# Point mutations in a minibinder against a Streptomyces DUF6415 protein

Target sequence: MDSDETQIEQLLGQALAPYSDRPDAEGVARLTADLVASGQALYARLSAIPPGRRTERGRAALAEWSYFVDAGPTGRGDHASWNHARTLARILRNMLTTVGQRPSACGNCLTS

Starting binder sequence: MSSEEKEVKFIAKDVKDILELKGEEKKRAKDYAIRVIRYIIRDEPLSPESIQILTNLIKLLEQ

A model of the two together, with the target as the first chain:
């Protein structure tokens, strides 16, 4: 198992825990920073995939990540920050799924 | 209150706060919130009640 994928899965477990397991404000900020760091790395990996090998799911996840990483939380208080972290985690999960997809969906593999 | 119900409740609170904003900040916050809600509806197994509440929040934001 890729150690980067293991780290991402641990972050997902923290961010997508039951809603009431929200960390304190500093914990949410740290989790958000870790999600952003992991997501930027994964975004770069997905962006390096030639366009003909990208899935629609992957292209959509890249677009949503780009939006949310720059938008930041727009509500006030600890719950807004928690909601933002959870949204980043959902997008990160989708990007991770896309990295695991078979790259042979392009070229001579157009039959499927 | 279930985890799902708590998350929906605090999204609703955020929507109320957004509606009190003005100008460009409000426009950006509305767009952000609509995207958050759509992502949850599409990616999470939600009760019909939660889907209805979230859908109504989108309608409110789009006014």
């Amino acid at each position: 198992m890729d150690s980067d994928e293991t780290q991402i899965e641990q972050l997902l477990g923290q961010a997508l825990a039951p809603y009431s397991d929200r960390p304190d404000a500093e914990g949410v900020a740290r989790l958000t920073a870790d999600l952003v760091a992991s997501g930027q790395a994964l975004y770069a990996r997905l962006s390096a995939i030639p366009p003909g090998r990208r899935t629609e799911r992957g292209r959509a996840a890249l677009a949503e990540w780009s939006y949310f990483v720059d938008a930041g939380p727009t509500g006030r208080g600890d719950h807004a920050s928690w909601n933002h972290a959870r949204t980043l985690a959902r997008i990160l999960r989708n990007m991770l799924t896309t990295v695991g997809q078979r790259p042979s969906a392009c070229g001579n593999c157009l039959t499927s | 209150m279930s985890s799902e119900e708590k998350e929906v409740k605090f999204i609703a609170k955020d929507v109320k706060d957004i509606l009190e904003l003005k100008g460009e900040e409000k426009k950006r916050a509305k767009d952000y919130a609509i995207r958050v809600i759509r992502y949850i509806i599409r990616d999470e197994p939600l009760s019909p009640e939660s889907i209805q509440i979230l859908t109504n929040l989108i309608k409110l934001l789009e006014q």

The target was a DUF6415 family natural product biosynthesis protein from Streptomyces, or possibly one domain of it. Its binding site combined a loop around Tyr19, an aromatic patch at Tyr67 and Phe68 leading into a loop around Thr74, and a helical face bearing His79, Asn83, His84, Arg86 and Arg90. The 63-residue binder met the Tyr19 side with its first helix and the aromatic patch with its second.

All structures and effects on binding were computed, and none was measured. Each mutant was compared with its parent, the best design up to that point.

## 1. Leu21 to methionine

Methionine in place of the binder's Leu21 gave a predicted gain. This loop position made no steady contact with the target in either form, so the contacts did not explain the result. The mutant became the parent.

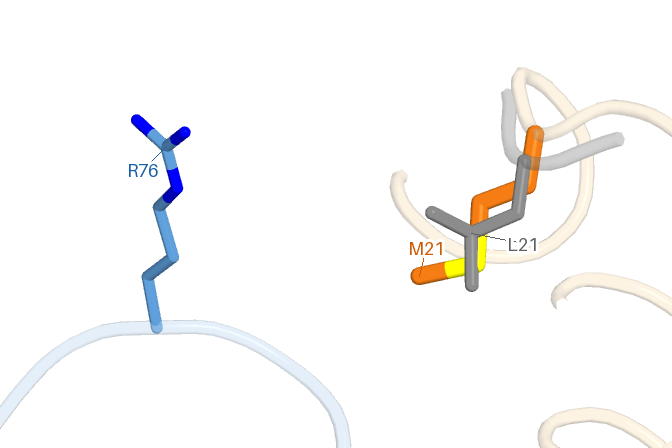
Leu21 (old side chain, gray) and its methionine replacement (new side chain, orange), with the target's Arg76 (blue). Dashes in these pictures mark polar contacts in a single prediction; the discussion ignores those that don't recur across predictions.

## 2. Ile40 to valine

With valine in place of Ile40, predicted affinity fell, and the parent was kept. Both residues, on the binder's second helix, only grazed the target's Arg90. Elsewhere, binder Asp14 lost its hydrogen bond to target Asn83, so the smaller side chain may have acted indirectly, by altering how the helices sat on the site.

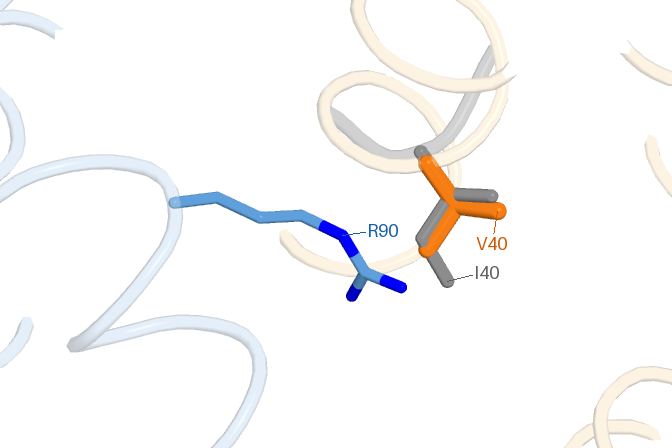
Valine in place of Ile40, with the target's Arg90.

## 3. Arg35 to tyrosine

Tyrosine in place of Arg35, on the second helix, was computed to be unfavorable and was discarded. The arginine had lain against the target's Tyr67 and Phe68. Tyrosine kept those contacts and added target Glu64, while binder Asp31 lost its hydrogen bond to Tyr67. Touching more of the target was not enough to improve the design.

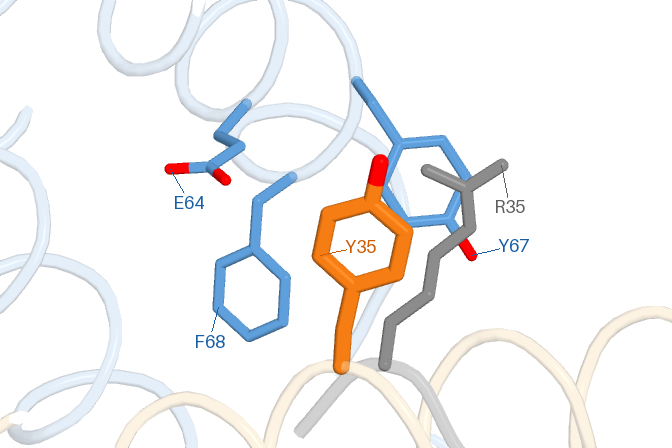
Tyrosine in place of Arg35, with target residues Glu64, Tyr67 and Phe68.

## 4. Phe10 to serine

Serine in place of Phe10 was predicted to be harmless, but with no gain the parent stayed. From the first helix, phenylalanine had packed against the target's Tyr19 and His79. Serine gave up His79, still touched Tyr19, and hydrogen-bonded to target Tyr19 and Asn83. These polar contacts plausibly made up for the missing ring.

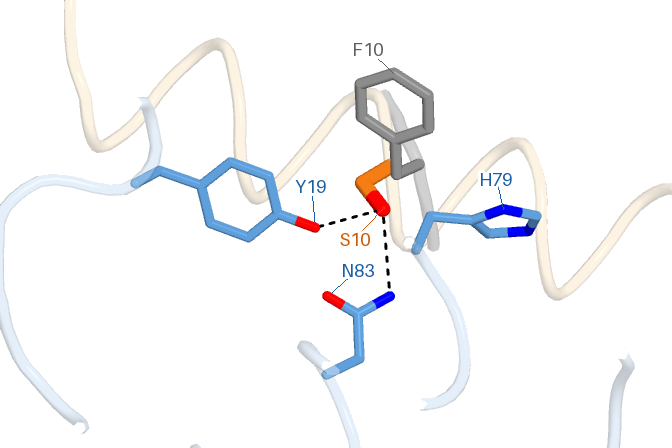
Serine in place of Phe10, with target residues Tyr19, His79 and Asn83.

## 5. Lys6 to arginine

Arginine in place of Lys6 left predicted affinity about the same and was not adopted. Both long, positively charged side chains reached from the first helix to rest against the target's Tyr19 and Ser20, consistent with a conservative exchange.

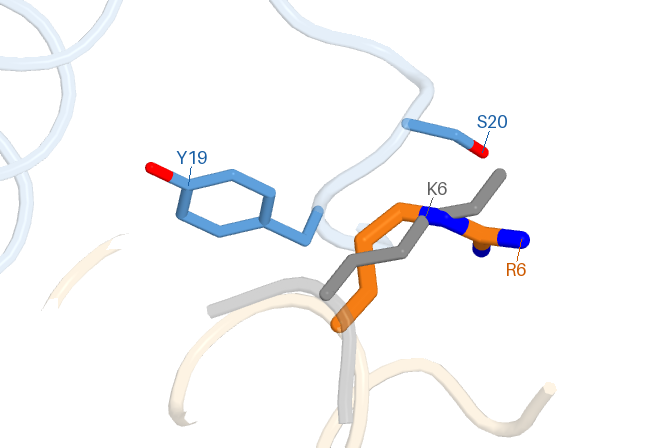
Arginine in place of Lys6, with the target's Tyr19 and Ser20.

## 6. Glu7 to methionine

Methionine in place of Glu7 produced a predicted loss, so glutamate stayed. This first-helix residue had packed against the target's Tyr19 and formed salt bridges with its Arg86 and Arg90. Methionine preserved the packing but had no charge to pair with the arginines. Binder Glu44 picked up a salt bridge to Arg86, apparently too little compensation, and the hydrogen bonds from binder Asp14 and Asp43 to target Asn83 and Asn94, respectively, disappeared.

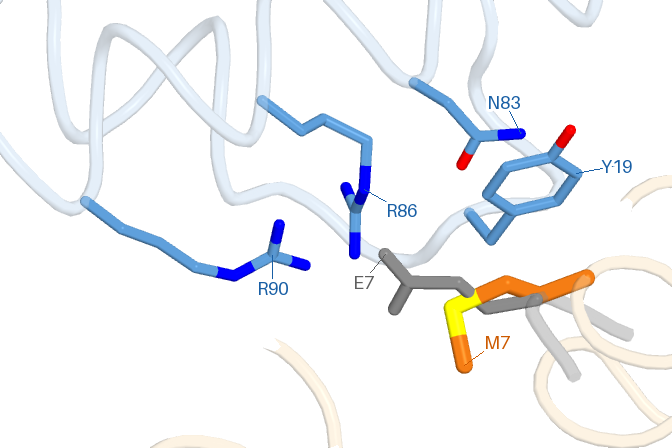
Methionine in place of Glu7, with target residues Tyr19, Asn83, Arg86 and Arg90.

## 7. Phe10 to glycine

The mutant with glycine in place of Phe10 was less likely to bind, by the model, and was set aside. Packing against the target's Tyr19 and His79 all but vanished, and glycine, unlike serine, offered no side-chain hydrogen bonds in exchange. Its flexibility may also have weakened the first helix, and contacts shifted as far away as binder Asp43 and Glu44.

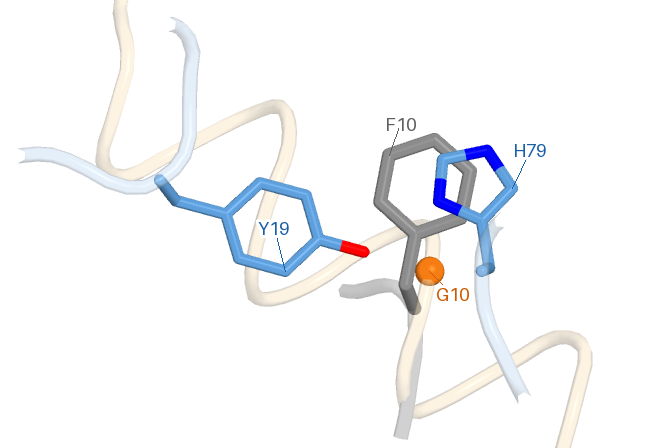
Glycine in place of Phe10, with the target's Tyr19 and His79.

## 8. Tyr32 to asparagine

Predicted affinity fell sharply with asparagine in place of Tyr32, and the mutation was rejected. The tyrosine, on the second helix, had nestled among the target's Phe68, His84 and the loop from Ala71 to Thr74. It had also made a hydrogen bond to His84 and a backbone hydrogen bond to target Tyr67. Asparagine made neither bond and touched only Tyr67 and Thr74, probably because the short amide could not fill the space occupied by the ring.

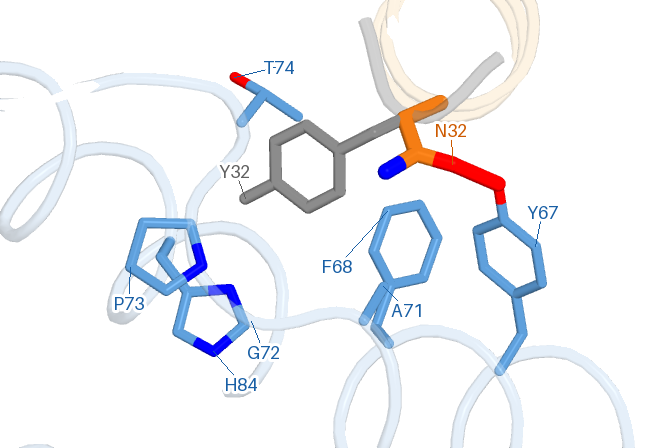
Asparagine in place of Tyr32, with target residues Tyr67, Phe68, Ala71 to Thr74 and His84.

## 9. Tyr39 to alanine

Alanine in place of Tyr39 was computed to be favorable. From the second helix, tyrosine had contacted the target's Glu64, Arg90 and Ile91 and hydrogen-bonded to its Asn94, whereas alanine made no lasting contact. The contacts alone did not account for the gain; one possibility is that the bulky ring fitted poorly enough to outweigh its interactions. Ala39 joined Met21 in the new parent.

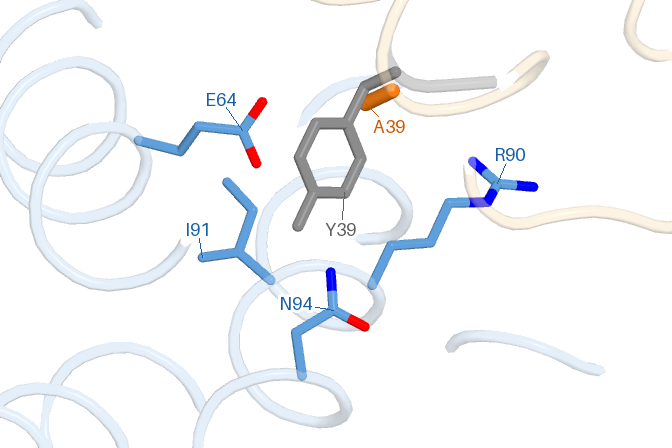
Alanine in place of Tyr39, with target residues Glu64, Arg90, Ile91 and Asn94.

## 10. Glu7 to aspartate

Aspartate in place of Glu7 caused a large predicted loss and was not kept. With the same charge but one methylene less, it held the salt bridge to target Arg86 and lost target Arg90 and Tyr19. Binder Ser3 and Lys6 also lost their contacts with the target's Pro18–Tyr19 segment. Reach therefore seemed to matter as well as charge, and pairing through a shorter side chain may have drawn the first helix out of position.

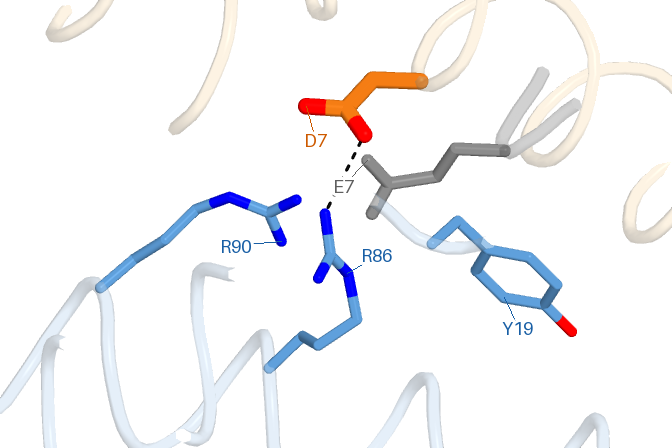
Aspartate in place of Glu7, with target residues Tyr19, Arg86 and Arg90.

## 11. Asp14 to histidine

Histidine in place of Asp14 was predicted to be very harmful, and the parent stood. The aspartate, on the first helix, had hydrogen-bonded to the target's His79 and Asn83. Histidine instead lay against target Gly75 and bonded to its backbone. A compact carboxylate, a good hydrogen-bond acceptor, appeared to suit this polar spot much better than a larger, mostly neutral ring.

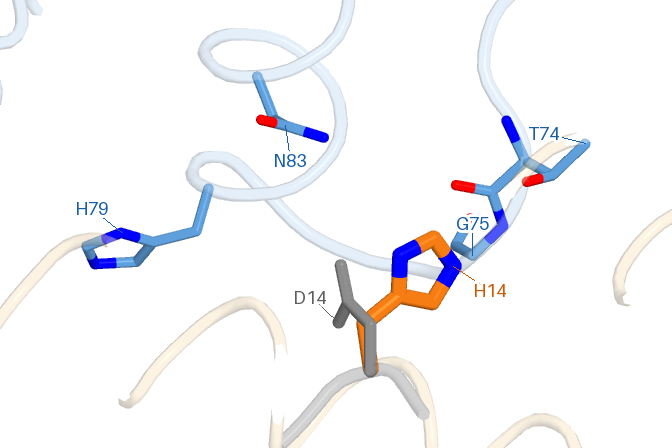
Histidine in place of Asp14, with target residues Thr74, Gly75, His79 and Asn83.

## 12. Tyr32 to histidine

With histidine in place of Tyr32, predicted affinity fell, and tyrosine was retained. The smaller ring preserved much of the packing around the target's Phe68 and the adjoining loop, and it bonded to the backbone of target Gly72. However, it lost target His84 and the backbone hydrogen bond to target Tyr67, while binder Asp14 switched from target Asn83 to Thr74. The loss was milder than with asparagine, suggesting that a ring supplied part of what this position needed.

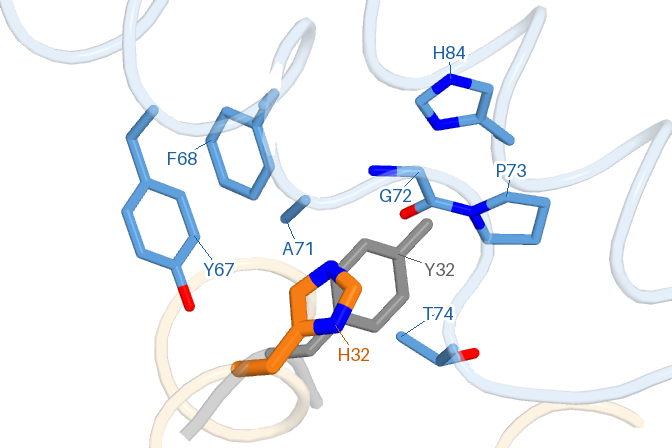
Histidine in place of Tyr32, with target residues Tyr67, Phe68, Ala71 to Thr74 and His84.

## 13. Ala39 to isoleucine

With isoleucine in place of Ala39, predicted affinity rose. Where alanine had made no steady contact, isoleucine packed against the target's Glu64, Phe68, Arg90 and Ile91, and neighboring binder Ile40 settled against Arg90. A branched aliphatic side chain probably matched the nonpolar surface of Phe68 and Ile91 without the bulk of the original tyrosine. The parent now carried Met21 and Ile39.

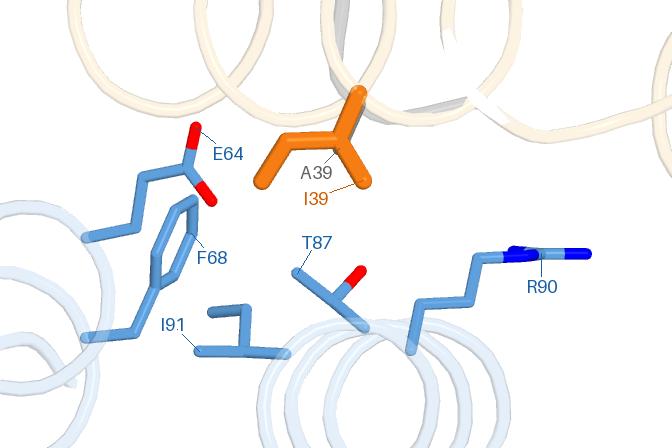
Isoleucine in place of Ala39, with target residues Glu64, Phe68, Thr87, Arg90 and Ile91.

## 14. Glu7 to valine

Valine in place of Glu7 was computed to be unfavorable and was dropped. Like methionine, it stayed in contact with the target's Tyr19 but could not form salt bridges with its Arg86 and Arg90. Binder Asp14 again lost its bond to target Asn83. Nonpolar packing alone seemed unable to replace the glutamate.

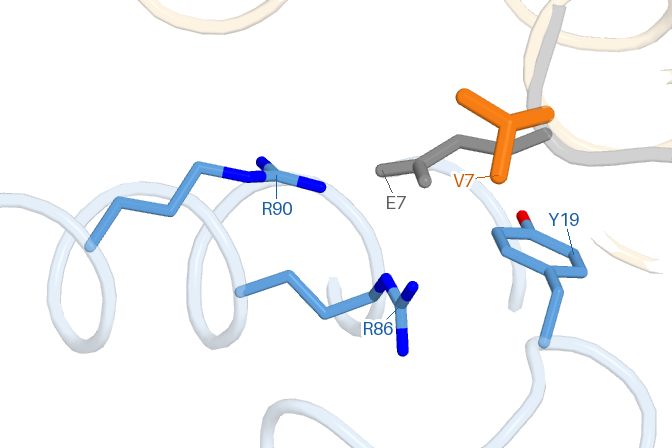
Valine in place of Glu7, with target residues Tyr19, Arg86 and Arg90.

## 15. Arg35 to phenylalanine

Phenylalanine in place of Arg35 brought no clear predicted change, so arginine remained. The ring kept contact with the target's Tyr67 and Phe68 and reached its Glu64 and Ile91. Binder Ile39 meanwhile exchanged Phe68 and Ile91 for target Thr87, so gains and losses may have canceled. The bond from binder Asp31 to Tyr67 broke, as it had with tyrosine here, making that break an unlikely sole cause of the earlier loss. Tyrosine's hydroxyl or the different neighbor at position 39 could explain the contrast.

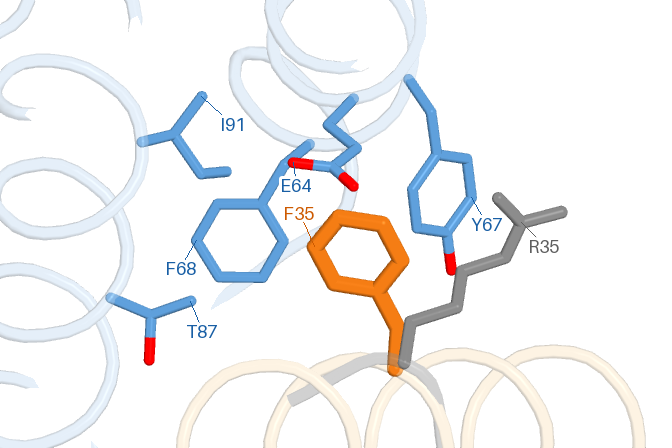
Phenylalanine in place of Arg35, with target residues Glu64, Tyr67, Phe68, Thr87 and Ile91.

## 16. Asp31 to glutamate

The mutant with glutamate in place of Asp31 was about as likely to bind as its parent, by the model, and was not carried forward. The longer second-helix side chain traded a hydrogen bond to the target's Tyr67 for packing against the same residue. This was further evidence that the bond was dispensable.

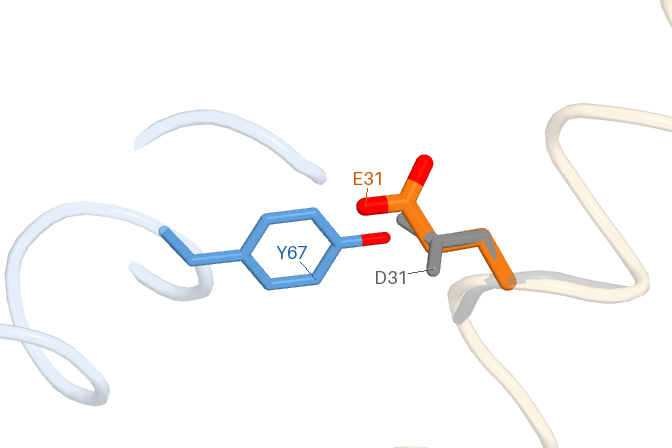
Glutamate in place of Asp31, with the target's Tyr67.

## 17. Arg28 to lysine

Lysine in place of Arg28 was computed to be neutral, leaving the parent unchanged. The mutation conserved the positive charge at a second-helix position where either side chain only brushed the target's Tyr67, so little appeared to be at stake.

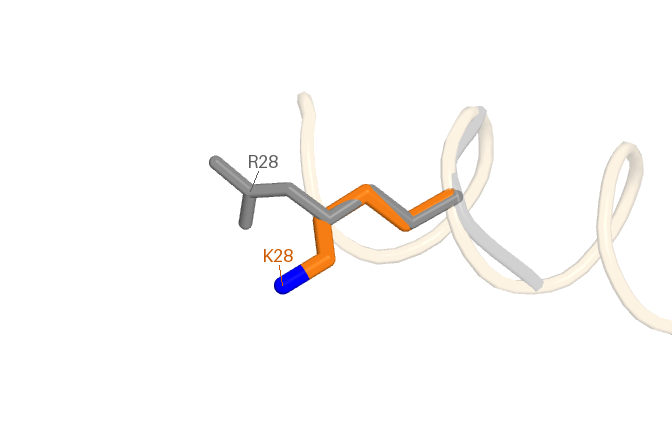
Lysine in place of Arg28, with no target residue near enough to be drawn.

## 18. Lys6 to tryptophan

Predicted affinity held roughly steady with tryptophan in place of Lys6, and lysine was kept. The large ring leaned on the target's Tyr19, as lysine had, and found no new partner. Together with the arginine mutant, this suggested a position tolerant of quite different large side chains.

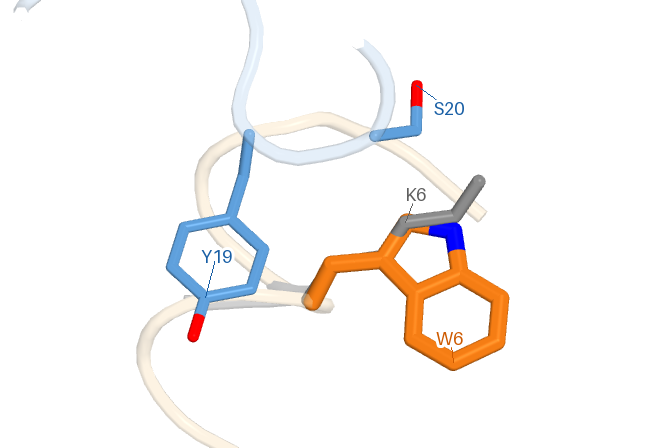
Tryptophan in place of Lys6, with the target's Tyr19 and Ser20.

## The final design and the target's preferences

The best design was mutant 13, with methionine in place of Leu21 and isoleucine in place of Tyr39. It showed a large predicted gain over the start, and its interface was modeled with confidence. That interface also included a salt bridge, absent at the start, between binder Arg42 and target Glu64.

Final binder sequence: MSSEEKEVKFIAKDVKDILEMKGEEKKRAKDYAIRVIRIIIRDEPLSPESIQILTNLIKLLEQ

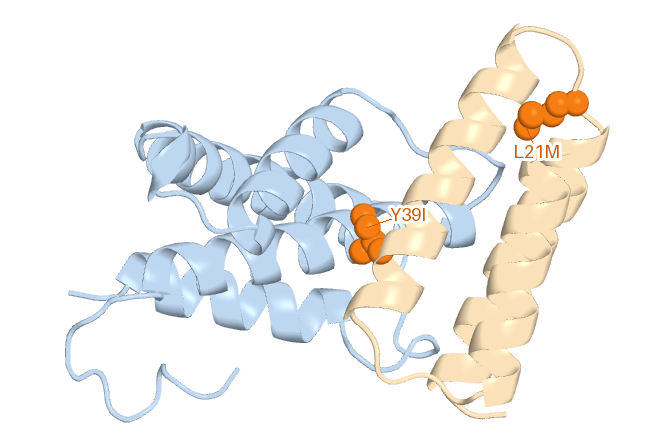
The final complex, with the target in pale blue, the binder in pale orange and the side chains that differ from the start as orange spheres.

On the binder's first helix, the predictions favored acidic residues at positions 7 and 14. Glutamate at 7 was long enough to pair with the target's Arg86 and Arg90 while lying against its Tyr19. Aspartate at 14 bonded to target Asn83, and every mutant that lost this bond had lower predicted affinity. On the second helix, they favored tyrosine at 32, spanning the target's Phe68, His84 and the loop around Pro73, and a medium-sized hydrophobic residue at 39, where isoleucine surpassed alanine and alanine surpassed tyrosine. Methionine was preferred to leucine at loop position 21 for no evident reason at the interface.

Binder positions 6, 28 and 31 tolerated the replacements tried. Position 10 accepted phenylalanine or a hydrogen-bonding serine, and position 35 arginine or phenylalanine. The predictions argued against shortening or neutralizing Glu7, putting histidine at 14, or shrinking Tyr32, and also against glycine at 10, tyrosine at 35 and valine at 40.